Designing a minibinder against a Bacteroidota redoxin domain-containing protein

The target is a redoxin domain-containing protein from Bacteroidota, and the sequence used here may be just one domain of it. The binding site is made mostly of loops, with a little helix and strand, and mixes hydrophobic side chains with charged and polar ones.

Target sequence: MKRFRKYFLFLTIFFCIGTFPLVGQPAETIPDFTLFRQDKSLFTSKNLDTQKLLLFVFFDVTCEHCRHAIQQINKKYPDLNNTFIHLVTLDPPEEVNDFLSKYGKNLTGKKNVMLFFDLKNEFIIKFKPRKYPSIFLYTPQRKLILYDDNPENLPKFFEQIKARSK

Starting minibinder, 83 residues: MELLEKTKNYKLFYDEKEGGVLTIRGRIFPIPVSNATKEEVREAFEELVEAFGGMDDEEFAENMTEEQKKEFIQKIVEVIKNR

Co-folded model of the target and the binder:
């Protein structure tokens, strides 16, 4: 411990200048990525819908704020036909399926909703969510409209989705 | 990616090729370490939990700035690499 602290302090001095303004910023454009479906088949950036708004929800099944976000999206689902909803998690499929059966019933079995697992850590590294939940709304051209990690701000997302309805 | 440790307030995920992710009360800390075994990562993490103390406290990491988060991640990486 003491020996480890000495090396840490020496290295930290070289890197504490704060030269990383991009650290922790959400991805302004959807990056190239690989995610996995429950059956472990791949979903990549090439598979994104090109006509719909693209919503990504990064969540954890034990997180109360994530439950609130999912419940709100579940309730609003009938109004989200112009949006493709990407549910992204690190949690095991069994726990996630149980969670969605309780709080996301309107989000299961829908053609514009898919569940993905970040098995290769690419969502975290490339989209740069800051905390659970992390909610990203993009245009069909893959440009960020909104990012927020507070479920109380979900009405702003619903307003943007409604404003962009045809 | 595999769940190595779990408590009420934190989870540690790790893969030997892709690295790790630590979450604390919903905050996300990517851990850019590769080539360490799962056992080495688990042991280093247990050492860090003892050293930091209070990682299960409700207020731990609540008010970290981005710079403090970066420093915390660097401490974790250093402990793992120095095993």
């Amino acid at each position: 411990m003491k020996r480890f602290r000495k090396y840490f302090l020496f290295l930290t001095i070289f890197f504490c200048i704060g030269t990383f303004p991009l650290v922790g910023q959400p991805a302004e454009t959807i990056p190239d990525f690989t995610l996995f479906r429950q059956d472990k088949s791949l979903f990549t950036s090439k598979n994104l819908d090109t006509q719909k708004l693209l919503l990504f929800v990064f969540f954890d099944v034990t997180c109360e704020h994530c439950r609130h976000a999912i419940q709100q999206i579940n309730k609003k689902y009938p109004d989200l036909n112009n949006t493709f909803i990407h549910l992204v998690t690190l949690d095991p499929p069994e726990e996630v399926n149980d969670f969605l059966s309780k709080y996301g019933k309107n989000l299961t079995g829908k053609k514009n909703v898919m569940l993905f697992f970040d098995l290769k850590n690419e969502f975290i590294i490339k989209f740069k969510p800051r905390k659970y939940p992390s909610i990203f709304l993009y245009t069909p051209q893959r440009k960020l409209i909104l990012y927020d990690d507070n479920p109380e701000n979900l009405p702003k997302f619903f307003e943007q989705i409604k404003a962009r309805s045809k | 990616m595999e769940l190595l440790e779990k408590t009420k307030n934190y989870k540690l995920f790790y893969d030997e090729k892709e690295g790790g992710v630590l979450t604390i009360r919903g905050r996300i800390f990517p851990i850019p370490v590769s080539n360490a075994t799962k056992e080495e990562v688990r042991e280093a993490f247990e050492e860090l939990v003892e050293a930091f103390g209070g990682m299960d406290d409700e207020e731990f990491a609540e008010n970290m700035t981005e710079e403090q988060k970066k420093e915390f991640i660097q401490k974790i990486v250093e402990v793992i690499k120095n095993r």

Every structure here is computed rather than measured, as is every verdict on whether a change strengthens, weakens or maintains binding.

In the starting model, binder Gly26 and Ile28 form backbone hydrogen bonds with target Tyr132 and Arg130, respectively. On the neighbouring binder strands, Phe13 rests against target Leu90, Val21 touches target Leu90 and Ile124, and Lys11 forms salt bridges with target Asp60 and Asp91. Each mutant is made from the running best and compared with it, and its substitutions are carried forward only if it ranks higher. All substitutions are in the binder.

Mutant 1. Val79 to His ranks lower than the starting design. Val79 sits in the binder's second helix and has no lasting contact with the target, and the mutant cannot be placed on the target reliably. Contacts do not explain this, though a larger, more polar ring may disturb the binder's own packing.

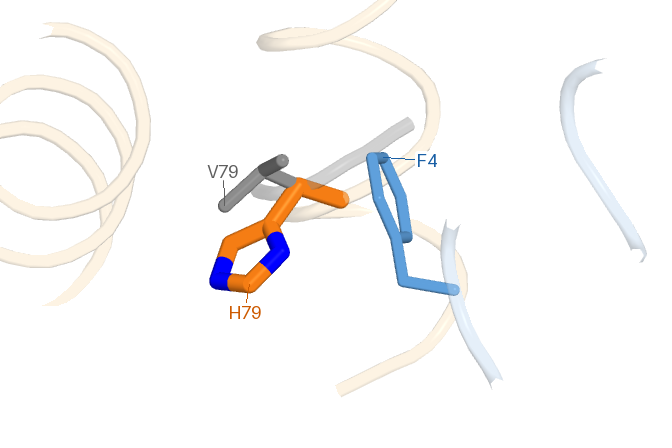
Val79 to His, overlaid on the earlier pose near target Phe4, with the old side chain in gray, the new one in orange and the target in blue. Here and below, any dashes link polar atoms that lie close in one sampled model; the description keeps to bonds found in a majority of the models.

Mutant 2. Val21 to Leu also ranks lower. From the third strand, valine touches target Leu90 and Ile124, whereas with leucine the model finds no dependable binding arrangement. Both are hydrophobic, so the likely problem is shape: leucine reaches farther and lacks the beta branching that suits a strand.

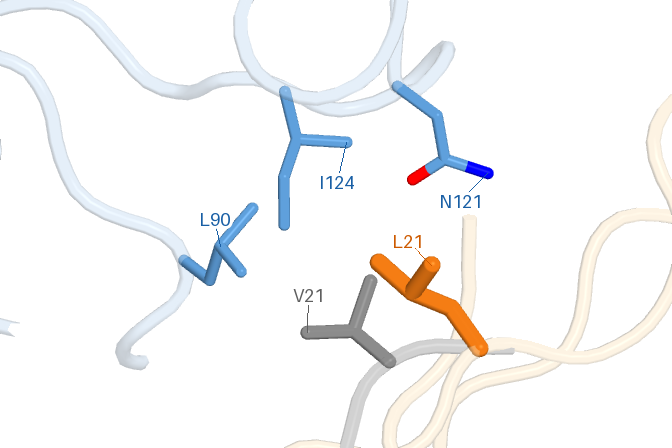
Val21 to Leu, with target Leu90, Asn121 and Ile124.

Mutant 3. Asp15 to Phe ranks higher and becomes the running best. The aspartate, on the second strand, has no steady partner, but the phenyl ring lies against target Leu90, Leu119, Lys120 and Asn121. The binder shifts: its Met1 trades target Asn121 for Leu90, its Val21 leaves target Leu90, and its Thr23 leaves target Tyr132. Covering this patch with a broad nonpolar ring appears to outweigh those losses.

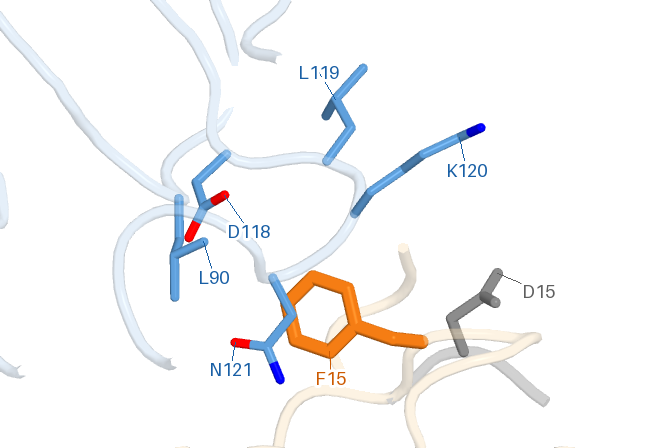
Asp15 to Phe, with target Leu90 and Asp118 through Asn121.

Mutant 4. Changing Met1 to Gln and Glu18 to Lys gives a design that ranks far lower. In the running best, Met1, in the N-terminal loop, rests on target Leu90 and Leu119, while Glu18 on the third strand grazes target Lys120 and Asn121. The mutant has no trustworthy placement. A polar amide may suit the leucines poorly, and a lysine may be repelled by target Lys120, but the effects cannot be separated.

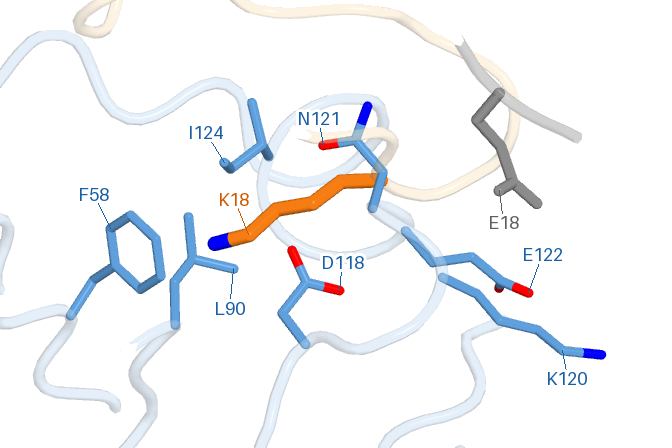
Glu18 to Lys, overlaid on the earlier pose, with target residues including Lys120, Asn121 and Glu122.

Mutant 5. Phe15 to Lys ranks far lower. The ring's contacts with target Leu90 and Leu119 through Asn121 give way to an uncertain complex. A flexible, charged chain is probably a poor cover for the leucines, particularly with target Lys120 nearby.

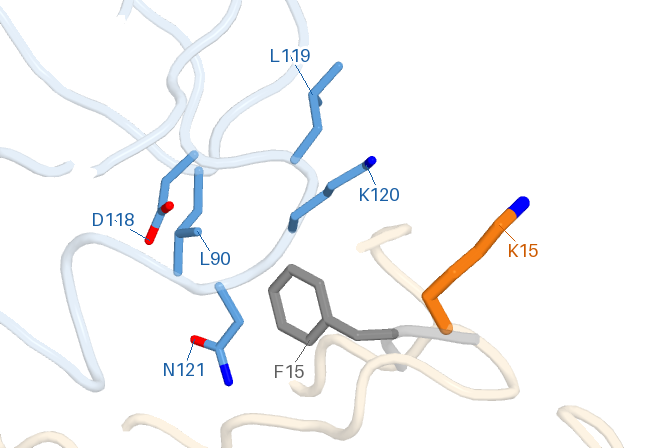
Phe15 to Lys, with target Leu90 and Asp118 through Asn121.

Mutant 6. With Phe15 to Trp and Pro30 to Ser together, the design ranks far lower. Beforehand, Phe15 covers the patch around target Leu90 and Leu119, and Pro30 on the fourth strand brushes target Ile124. Afterwards, no convincing docked structure emerges. Tryptophan may be too bulky, or losing proline may loosen the strand, and this pair does not say which.

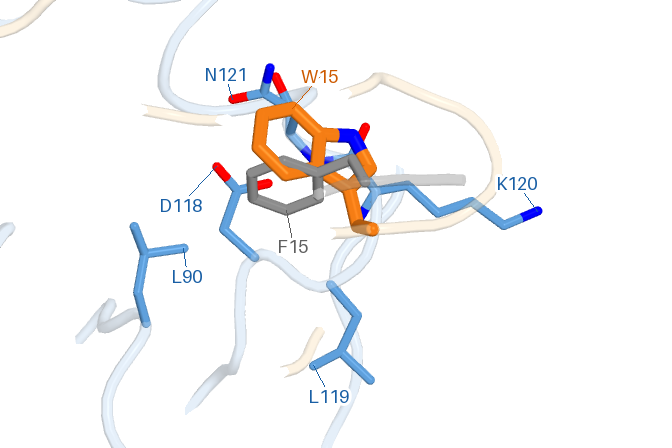
Phe15 to Trp, overlaid on the earlier pose, with target Leu90 and Asp118 through Asn121.

Mutant 7. Val21 to Thr ranks far higher and is carried forward. Threonine keeps valine's branched shape and its contact with target Ile124, and adds a hydrogen bond to target Asn121. As the binder resettles, its Arg27 gains a hydrogen bond to the backbone of target Arg130 and no longer holds its charge close to target Lys131, while its Pro30 sits more fully against target Ile124. Taken with the leucine result, this suggests that position 21 suits a compact side chain able to serve both a nonpolar and a polar neighbour.

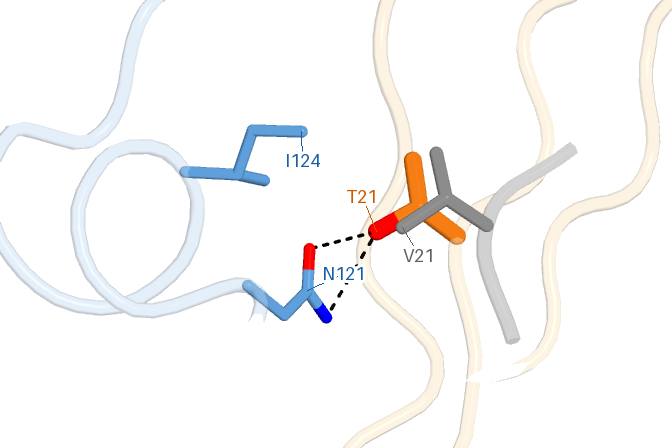
Val21 to Thr, with target Asn121 and Ile124.

Mutant 8. Glu18 to Pro ranks far lower than the new running best. Glutamate only skims target Lys120 and Ile125, and proline makes fuller contact, with target Asn121 and Ile125. However, the binder moves and its Arg27 loses the hydrogen bond to target Arg130. Proline restricts the backbone and has no amide hydrogen, so it may distort the strand at a cost that local packing cannot repay.

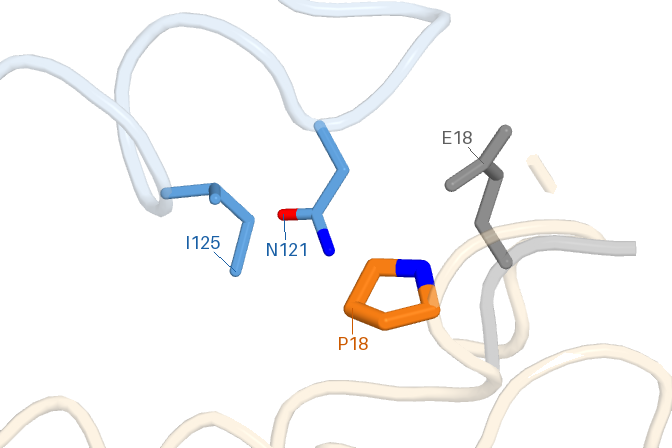
Glu18 to Pro, with the old binder overlaid on the new pose beside target Asn121 and Ile125.

Mutant 9. Changing Gly20 to Gln makes the design rank lower. This third-strand glycine hydrogen bonds through its backbone to target Asn121, which glutamine merely grazes. In the shifted complex, binder Glu18 gains contact with target Lys120, and binder Lys70 loses a contact with target Leu22. The missing hydrogen bond may contribute, as may the difficulty of fitting a long side chain here.

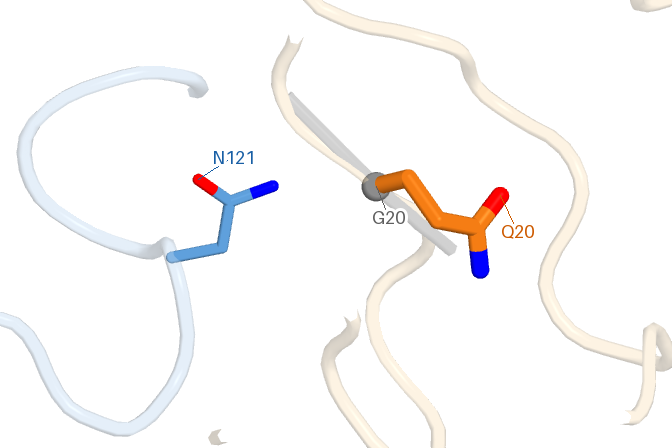
Gly20 to Gln, with target Asn121.

Mutant 10. Ile28 to Val ranks lower. From the fourth strand, isoleucine nestles among target Phe58, Ile124 and Pro129 through Tyr132. Valine retains the backbone hydrogen bond to target Arg130 but no longer reaches Phe58, Pro129 or Tyr132. The binder also shifts, parting its Lys70 from target Leu22. Being one carbon shorter apparently leaves this hydrophobic pocket underfilled.

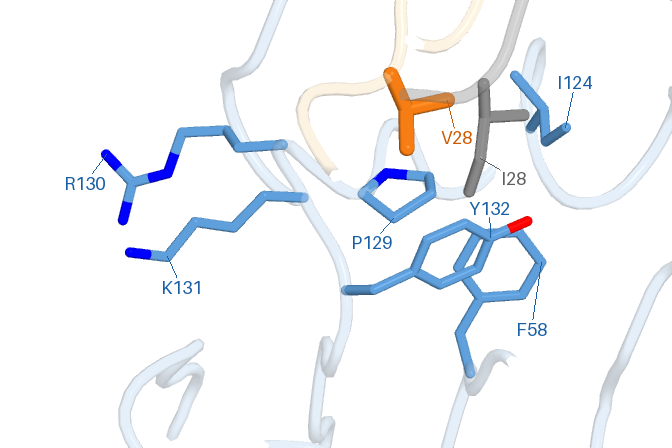
Ile28 to Val, with target Phe58, Ile124 and Pro129 through Tyr132.

Mutant 11. The pair Met1 to Tyr and Phe15 to Leu ranks far lower. Both original residues lean on target Leu90 and Leu119, and with both replaced the binder's position becomes unreliable. Leucine lacks the flat face of phenylalanine, and tyrosine is bulkier and stiffer than methionine, so either could spoil the fit.

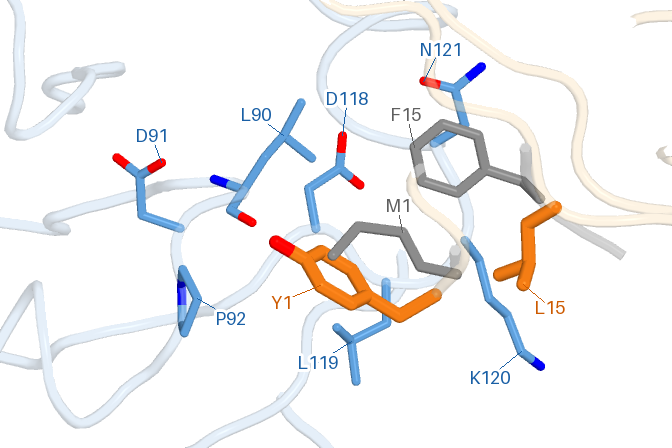
Met1 to Tyr and Phe15 to Leu, overlaid on the earlier pose, with target Leu90 through Pro92 and Asp118 through Asn121.

Mutant 12. Phe15 to Asp, a return to the starting residue, ranks far lower. Without the ring over target Leu90 and Leu119 through Asn121, the model cannot settle on a bound arrangement, even with binder Thr21 present. A short carboxylate presumably covers little of this surface and is costly to remove from water.

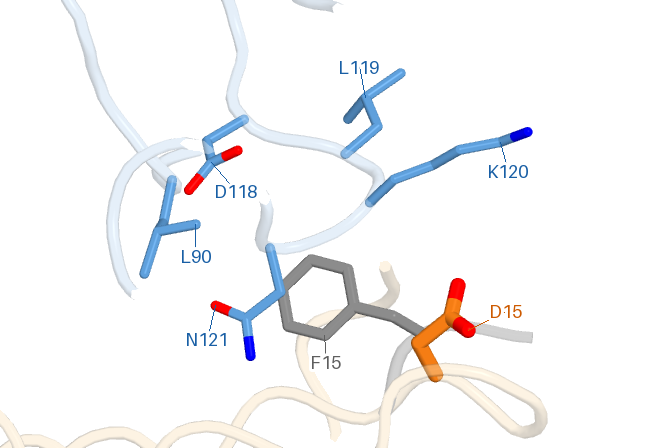
Phe15 to Asp, with target Leu90 and Asp118 through Asn121.

Mutant 13. Arg27 to Leu, on the fourth strand, ranks far lower. Leucine still lies against target Lys131, but it cannot replace arginine's hydrogen bond to the backbone of target Arg130. The binder moves, bringing its Thr23 onto target Tyr132 and its Lys70 off target Leu22. Although arginine sits beside basic target residues, its hydrogen bond seems to matter more than any repulsion.

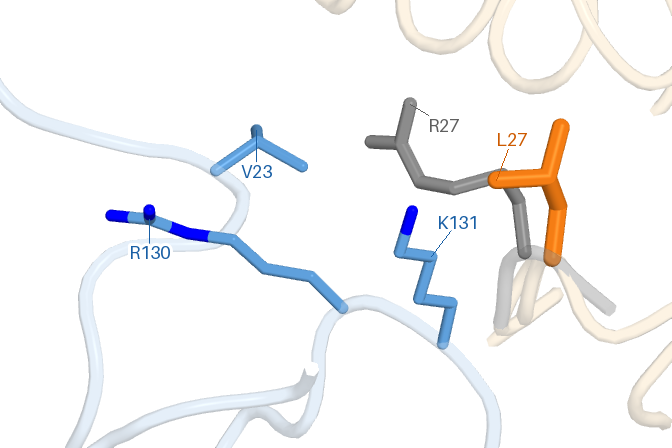
Arg27 to Leu, with target Val23, Arg130 and Lys131.

Mutant 14. Phe13 to Tyr combined with Gly20 to Ala ranks higher, and both substitutions are kept. On the second strand, tyrosine rests on target Leu90 just as phenylalanine does. Alanine only brushes target Asn121, giving up glycine's hydrogen bond, and binder Lys70 loses target Leu22. The contacts do not explain the gain, and neither substitution can be credited alone. Since mutant 9 shares both losses, glutamine's size now looks the likelier cause of that result.

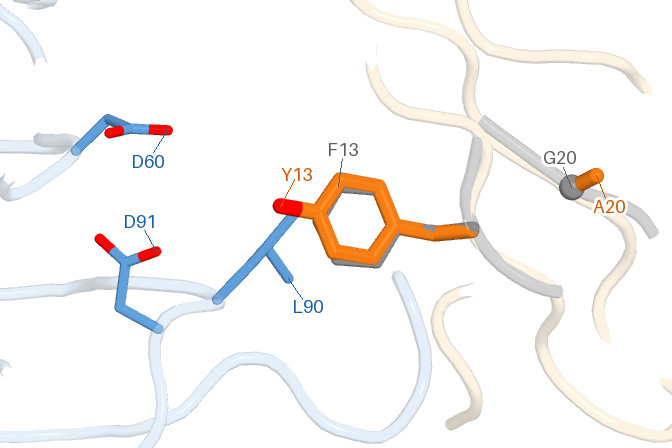
Phe13 to Tyr and Gly20 to Ala, with the old binder overlaid on the new pose beside target Asp60, Leu90 and Asp91.

Mutant 15. Reverting Tyr13 to Phe and Phe15 to Asp produces a design that ranks far lower. Both rings touch target Leu90 in the running best, and the mutant has no well-defined position on the target. Aspartate is the likelier cause, since it has the same effect by itself in mutant 12, whereas earlier designs dock with Phe13.

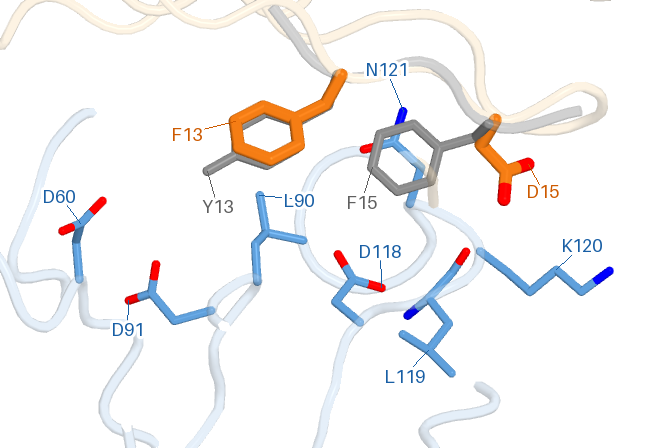
Tyr13 to Phe and Phe15 to Asp, overlaid on the earlier pose, with target Asp60, Leu90, Asp91 and Asp118 through Asn121.

Mutant 16. Ile80 to Leu ranks higher and becomes the running best. Neither residue at this second-helix position keeps up contact with the target, although the binder's placement changes. Contacts offer no explanation. Leucine generally favors helices more than isoleucine does, so an indirect effect through the binder's fold is plausible.

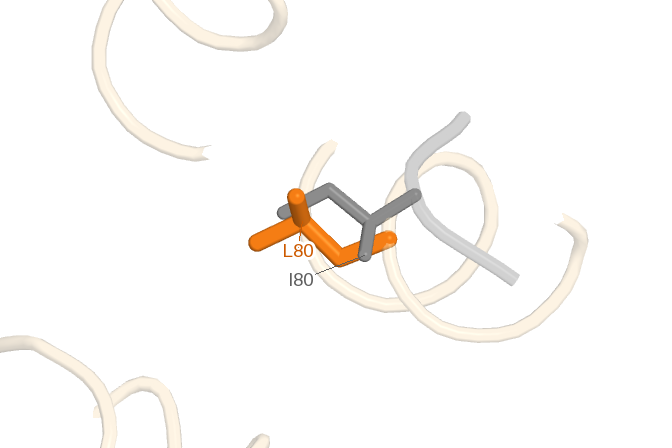
Ile80 to Leu, with no target residue near enough to be drawn.

Mutant 17. Ala20 to His ranks lower. Histidine, like alanine, makes only glancing contact with target Asn121. The binder shifts, and the backbone of its Glu18 gains a hydrogen bond to that asparagine, so the contacts alone do not account for the drop. Together with the glutamine result, it suggests that large side chains fit poorly at position 20.

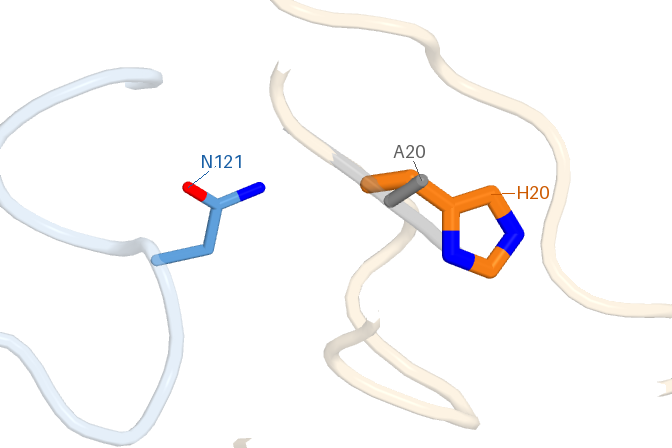
Ala20 to His, with the old binder overlaid on the new pose beside target Asn121.

Mutant 18. Phe15 to Met ranks far lower. In a shifted complex, methionine still reaches target Leu90 and Asn121 but misses Leu119 and Lys120. Hydrophobicity alone therefore seems insufficient, and the breadth and rigidity of the ring are probably what let it span the patch.

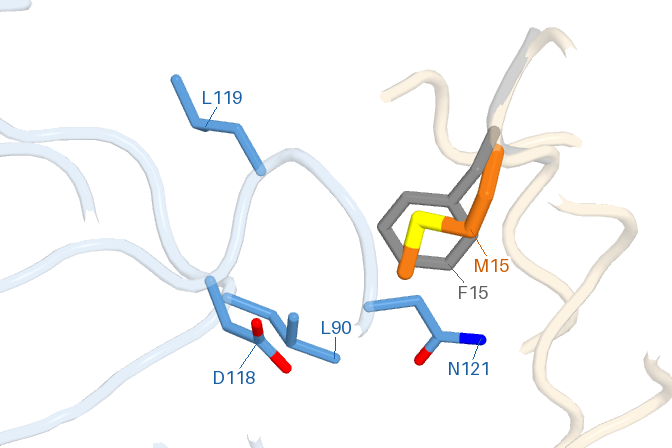
Phe15 to Met, with the old binder overlaid on the new pose beside target Leu90, Asp118, Leu119 and Asn121.

The best design overall is mutant 16, which carries Phe13 to Tyr, Asp15 to Phe, Gly20 to Ala, Val21 to Thr and Ile80 to Leu. It ranks far higher than the starting design, and its interface is predicted with confidence.

Final sequence: MELLEKTKNYKLYYFEKEGATLTIRGRIFPIPVSNATKEEVREAFEELVEAFGGMDDEEFAENMTEEQKKEFIQKIVEVLKNR

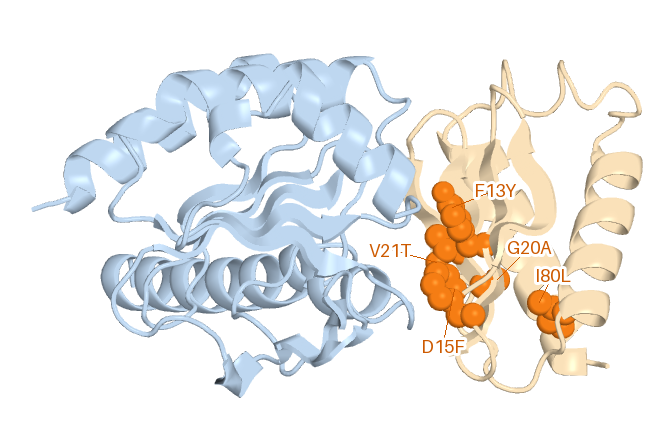
The whole final complex, with the target in pale blue, the binder in pale orange and the side chains that differ from the start as orange spheres.

Against this target, the predictions favor a binder sheet with well-fitted hydrophobic anchors at positions 15 and 28. Phenylalanine at 15 spans target Leu90 and the loop from Leu119 to Asn121, flanked by binder Met1 and an aromatic ring at 13. Isoleucine at 28 reaches into the pocket lined by target Phe58, Ile124, Pro129 and Tyr132.

Around those anchors, the models favor well-placed polar groups: threonine at 21 to bond with target Asn121 while touching Ile124, and arginine at 27 to bond with the backbone of target Arg130. The best design also retains the backbone pairing of binder Gly26 and Ile28 with target Tyr132 and Arg130, and the salt bridge from binder Lys11 to target Asp60, though these bonds are not tested directly. Position 20 appears best kept small, and leucine is preferred to isoleucine at 80, away from the interface.

The predictions argue against charged or flexible side chains at binder position 15, leucine at 21 or 27, a shorter side chain at 28, bulk at 20, proline at 18 and histidine at 79. Replacements for Met1 and Pro30, lysine at 18, and tryptophan or leucine at 15 appear only in double mutants that rank far lower, so their individual effects on predicted binding remain uncertain.